Replacements in an antibody Fv modelled against a Pseudoxanthomonas acyl carrier protein

Target, acyl carrier protein from Pseudoxanthomonas: MNEKDRILDRLRTMLQERFDADPNQVTEETKLSQLGVDSILMADMMIDIESDLDFTFKTLDLPKNPSVGDVVRLIQESMQPAG

Starting Fv, numbered sequentially along each chain: VH: DVQLQESGPSLVKPSQTLSLTCSVTGDSVARKIWSWIRKFPGNRLEYMGFVYRSDITYYNPSLKSRISITRDTSKNQYYLDLNSVTTEDTATYYCANRHLEYWGQGTLVTVSA VL: DIVLTQSPATLSVTPGNSVSLSCRASQSVRKSLHWYQQKSHESPRLLIKYAKFLVSGIPSRFSGSGSGTDFTLSINSVETEDFGMYFCQQDFLMSYTFGGGTKLEIK

Every structure and effect described here is computed, and none rests on a binding measurement.

In terms of binding, heavy-chain R31S+light-chain R30G presumably makes the first mutant inferior to the starting design, which remains the current lead. Heavy-chain R31 in CDR-H1 forms a salt bridge with target D54, while light-chain R30 in CDR-L1 reaches target D38, L41 and the G36 backbone. The mutant has no reliable pose, perhaps because serine and glycine are too short to reach these partners.

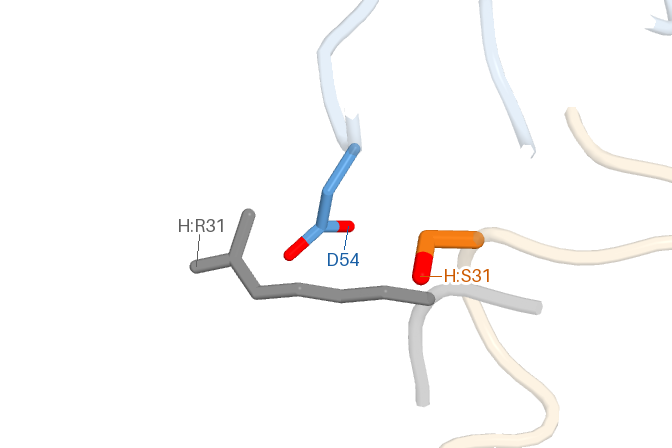
Heavy-chain R31S near target D54, with the old side chain gray, the new one orange and target residues blue. Only one of the repeated predictions is pictured each time, with dashes for its possible hydrogen bonds; the text goes by what most predictions agree on, which may be fewer bonds.

Introducing light-chain K49M+L93Y brings a large decline in predicted binding. Methionine cannot reproduce the salt bridge from framework K49 to target E17, and tyrosine may fit poorly where L93 of CDR-L3 rests on target I40 and L41. No dependable pose emerges to separate these effects.

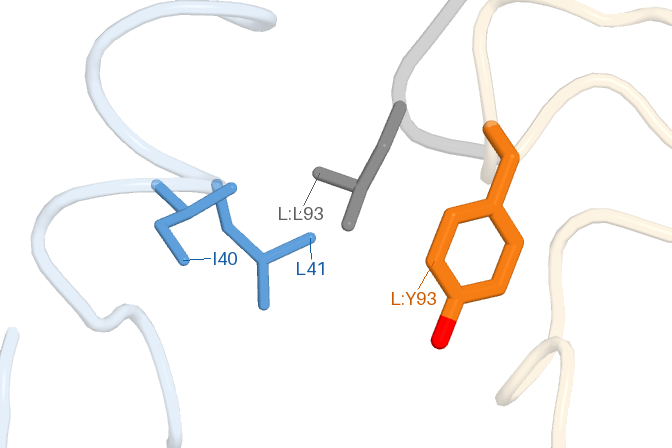
Light-chain L93Y, superimposed on the earlier pose, with target I40 and L41.

Heavy-chain I33L+light-chain M94S is likely a wash and is not kept. Heavy-chain I33 only grazes target I47 and S51, whereas leucine packs against I47. Light-chain S94 gives up methionine's contact with target I47 but hydrogen-bonds to D44, and heavy-chain R98 shifts its packing from target D48 to I47. The gains and losses appear to cancel.

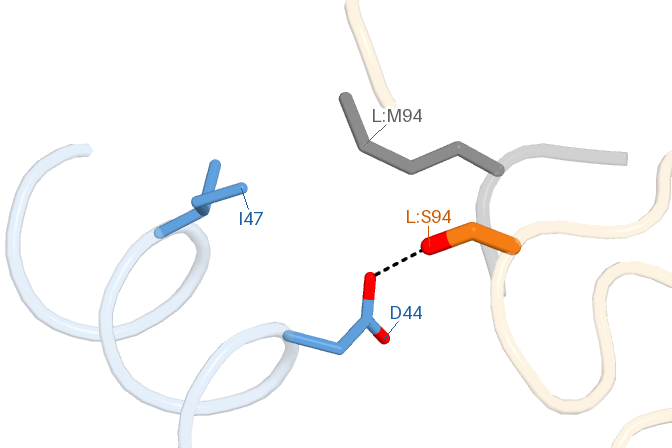
Light-chain M94S with target D44 and I47.

Adding heavy-chain K32R+light-chain F53T should leave binding about the same, so the lead stands. Arginine retains lysine's contact with target S51 and adds a salt bridge to D54. The smaller threonine in CDR-L2 still touches target E17 but loses Q16. Elsewhere, light-chain K31 gains a hydrogen bond to the target E17 backbone, while heavy-chain R31 and R98 lose packing on target D54 and D48, respectively.

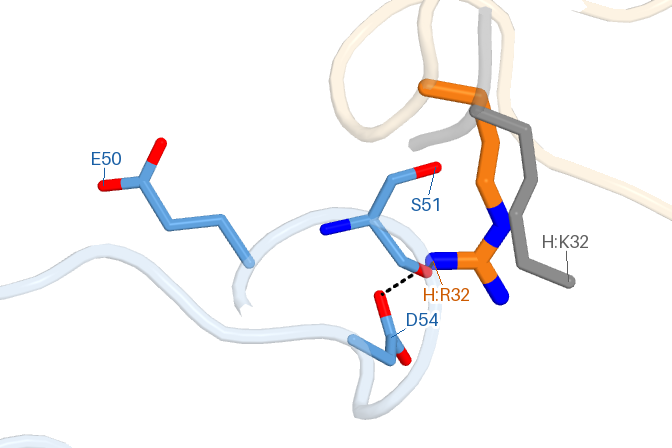
Heavy-chain K32R with target E50, S51 and D54.

Under heavy-chain Y52V+R53N, predicted binding is far worse. In the lead's CDR-H2, Y52 hydrogen-bonds to target E50, and R53 pairs with the same carboxylate while hydrogen-bonding to T56. The mutant cannot be placed with confidence, plausibly because the loop loses an aromatic ring and a long cation together.

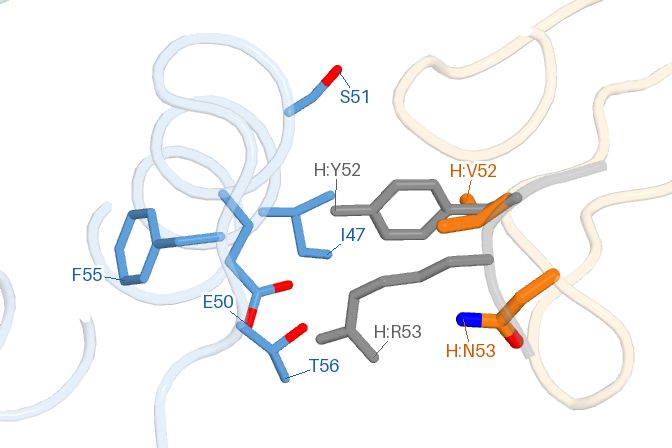
Heavy-chain Y52V+R53N, superimposed on the earlier pose, with target I47, E50, S51, F55 and T56.

When light-chain K49Y+K52R is applied, the interaction should weaken. The two lysines form salt bridges with target E17 and D20, respectively. Arginine preserves the charge and tyrosine does not, making K49Y the more natural suspect, although the mutant yields no trustworthy pose.

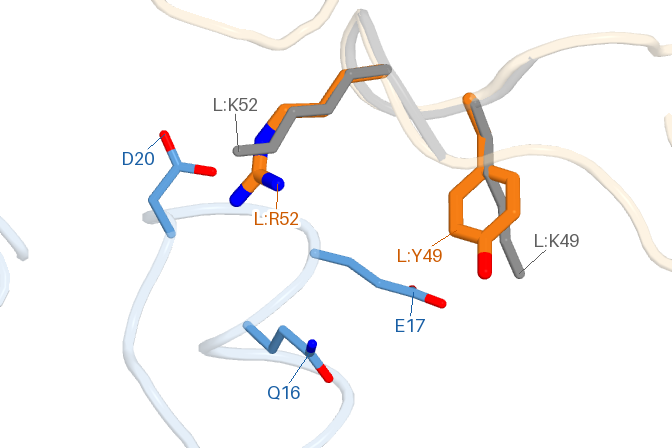
Light-chain K49Y+K52R, superimposed on the earlier pose, with target Q16, E17 and D20.

Heavy-chain R31N+light-chain K49L presumably makes the binder far inferior to the current lead. The replacements remove the cations facing target D54 and E17, and the pose becomes uncertain. Neither is tested alone, but a neutral residue at light-chain 49 again accompanies a decline.

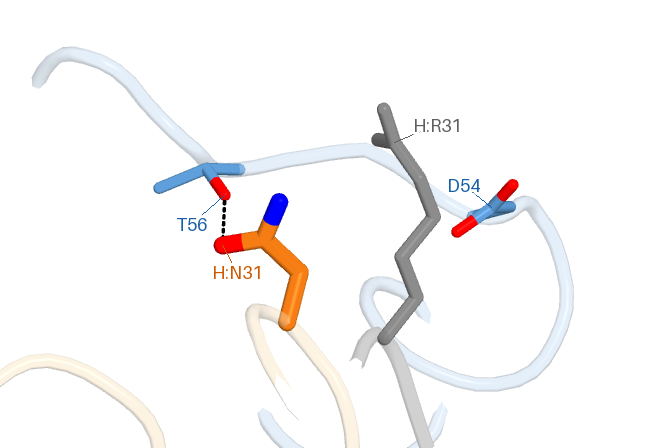
Heavy-chain R31N with target D54 and T56.

Introducing light-chain Y50E+F53R produces a steep fall in computed binding. In the lead, Y50 lies against target E17 and R18 and hydrogen-bonds to R18, while F53 covers Q16 and E17. With no reliable mutant pose, the explanation is tentative: flexible charged side chains may substitute poorly for rings on this helix, and glutamate may be repelled by target E17.

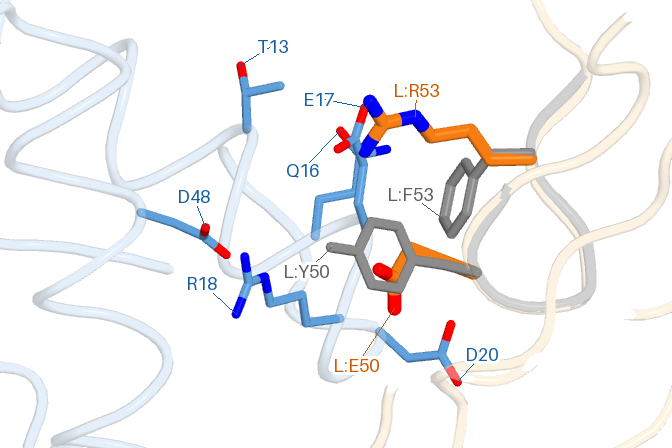
Light-chain Y50E+F53R, superimposed on the earlier pose, with target Q16, E17, R18 and nearby residues.

Light-chain K49E+Y50Q is likely a major setback. Glutamate puts a negative charge where lysine paired with target E17. Glutamine can hydrogen-bond but lacks the flat face that tyrosine presents to target E17 and R18. Either could explain why no pose is well supported.

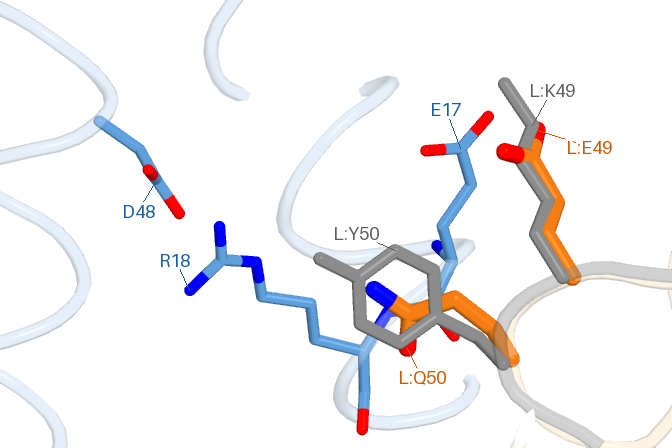
Light-chain K49E+Y50Q, superimposed on the earlier pose, with target E17, R18 and D48.

Adding heavy-chain R31K+light-chain R30M should make little difference to binding, and the starting design stays in the lead. Lysine makes only marginal contact with target D54. Methionine trades arginine's contacts with target G36, D38 and L41 for packing on F19, and light-chain Y50 loses its hydrogen bond to target R18. Neither arginine's salt bridge seems essential, so the first mutant may have suffered more from lost bulk than lost charge.

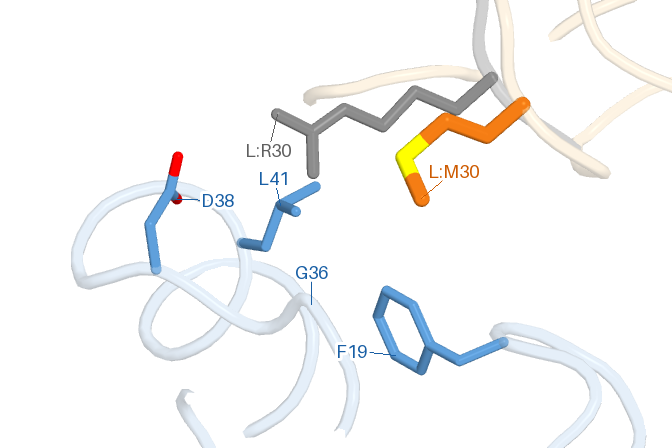
Light-chain R30M with target F19, G36, D38 and L41.

Under heavy-chain Y52F+R53K, predicted binding is better, and this mutant becomes the current lead. Phenylalanine gives up the hydrogen bond to target E50 and packs against I47, E50 and S51. Lysine exchanges the salt bridge to target E50 for packing, keeps the hydrogen bond to T56 and adds one to the F55 backbone. A closer fit may outweigh the lost polar contacts, though the credit belongs to the pair.

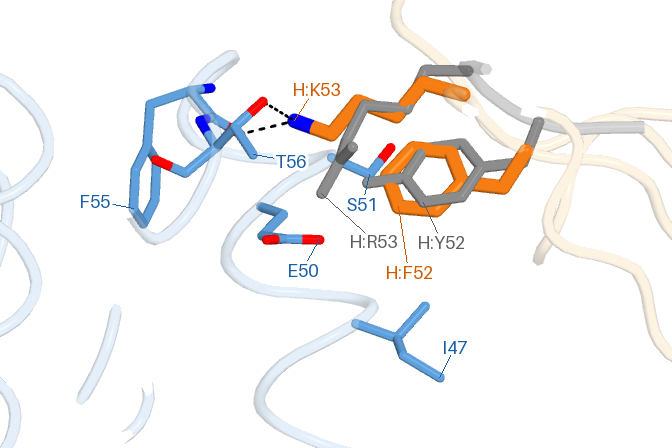
Heavy-chain Y52F+R53K with target I47, E50, S51, F55 and T56.

When heavy-chain F52Y+light-chain Y50R is applied to the new lead, the interaction should weaken sharply. The first replacement returns a hydroxyl to the ring lying on target I47, E50 and S51, and the second swaps the ring beside target R18 for a like charge. No credible pose results. Since heavy-chain Y52 is tolerated in the starting design, Y50R is the likelier cause.

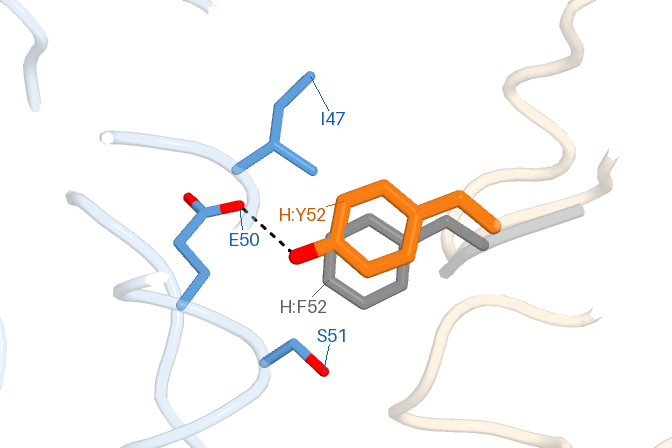
Heavy-chain F52Y with target I47, E50 and S51.

Heavy-chain S54R+light-chain K52R presumably makes the binder superior to the current lead, and both replacements are carried forward. Serine has no stable target contact, whereas arginine reaches E50 and gives CDR-H2 a salt bridge to it once more. Light-chain R52 maintains lysine's pairing with target D20. The added bridge is a plausible source of the gain, and the tolerance of K52R here supports blaming K49Y earlier.

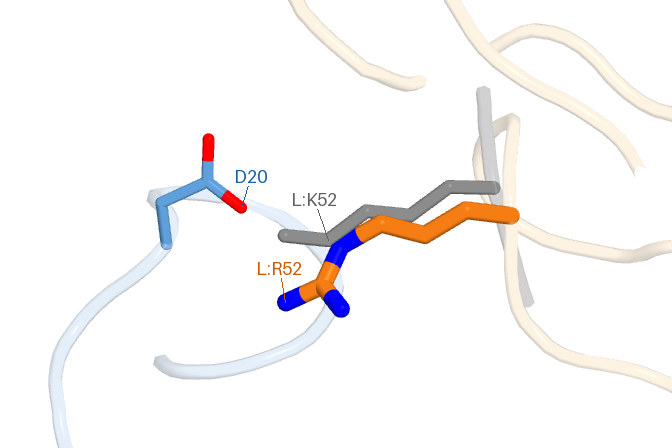
Light-chain K52R with target D20.

Introducing heavy-chain R31L+light-chain K49R improves predicted binding, and the mutant takes the lead. Leucine still packs on target D54, while neighboring heavy-chain K32 takes over the salt bridge. Light-chain R49 preserves the pairing with target E17. Heavy-chain I33 also gains a backbone hydrogen bond to target S51, and light-chain R30 picks up packing on target L41. The benefit may reflect this wider adjustment and cannot be assigned to either replacement.

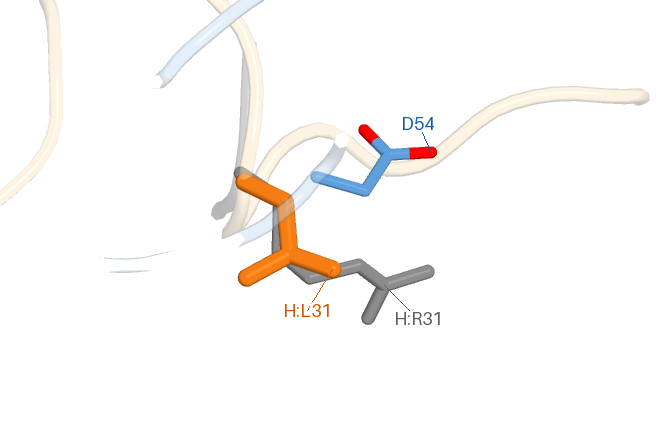
Heavy-chain R31L with target D54.

Heavy-chain K32L+light-chain Y50V is likely a severe setback and is discarded. Leucine removes the charge now paired with target D54, and valine offers neither tyrosine's broad contact with target E17 and R18 nor its hydrogen bond. The pose is again unresolved, and both losses may contribute.

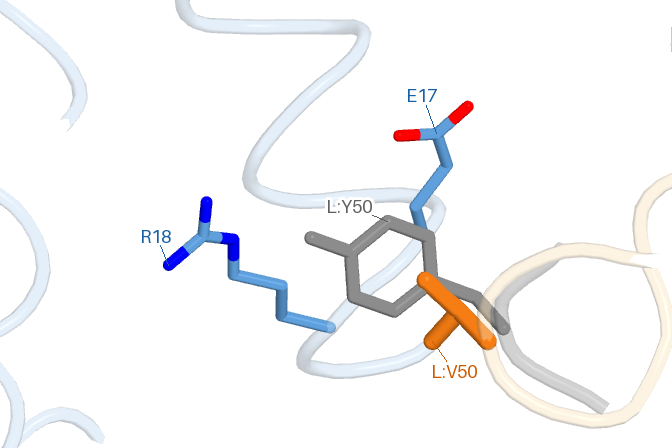
Light-chain Y50V, superimposed on the earlier pose, with target E17 and R18.

The best design combines heavy-chain R31L+Y52F+R53K+S54R with light-chain K49R+K52R. It has a confidently modelled interface and is predicted to bind far better than the starting Fv.

Final Fv: VH: DVQLQESGPSLVKPSQTLSLTCSVTGDSVALKIWSWIRKFPGNRLEYMGFVFKRDITYYNPSLKSRISITRDTSKNQYYLDLNSVTTEDTATYYCANRHLEYWGQGTLVTVSA VL: DIVLTQSPATLSVTPGNSVSLSCRASQSVRKSLHWYQQKSHESPRLLIRYARFLVSGIPSRFSGSGSGTDFTLSINSVETEDFGMYFCQQDFLMSYTFGGGTKLEIK

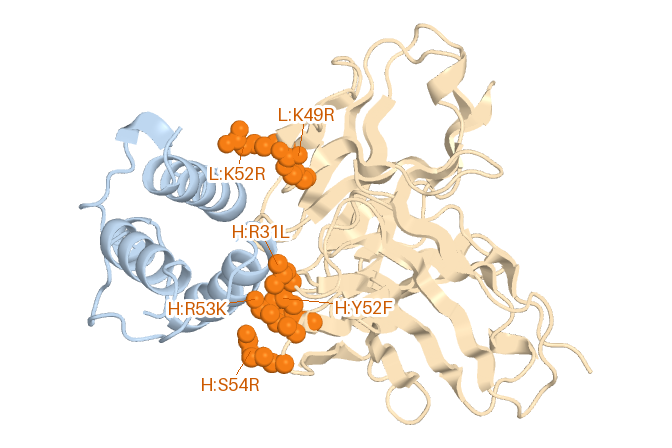
The final complex, with the target pale blue, the binder pale orange and side chains that differ from the start as orange spheres.

The predictions favor long cations facing this target's acidic residues: light-chain R49 at target E17, light-chain K31 and R52 at D20, and heavy-chain R98, R54 and K32 at D48, E50 and D54, respectively. Heavy-chain K53 adds hydrogen bonds to target T56 and the F55 backbone. Charge is not needed everywhere, since leucine serves at heavy-chain 31 when K32 pairs with target D54.

The favored packing comes from aromatic and aliphatic side chains: light-chain Y50 on target E17 and R18, heavy-chain F52 on I47, E50 and S51, and light-chain F92, L93 and M94 across I40, L41 and I47. Light-chain 53 and 94 appear more forgiving.

The models argue most consistently against a neutral or acidic residue at light-chain 49 and against replacing light-chain Y50. They also disfavor shortening heavy-chain 52 and 53 together, or heavy-chain 31 and light-chain 30 together. Because every mutant carries paired replacements, these preferences for individual positions remain inferences.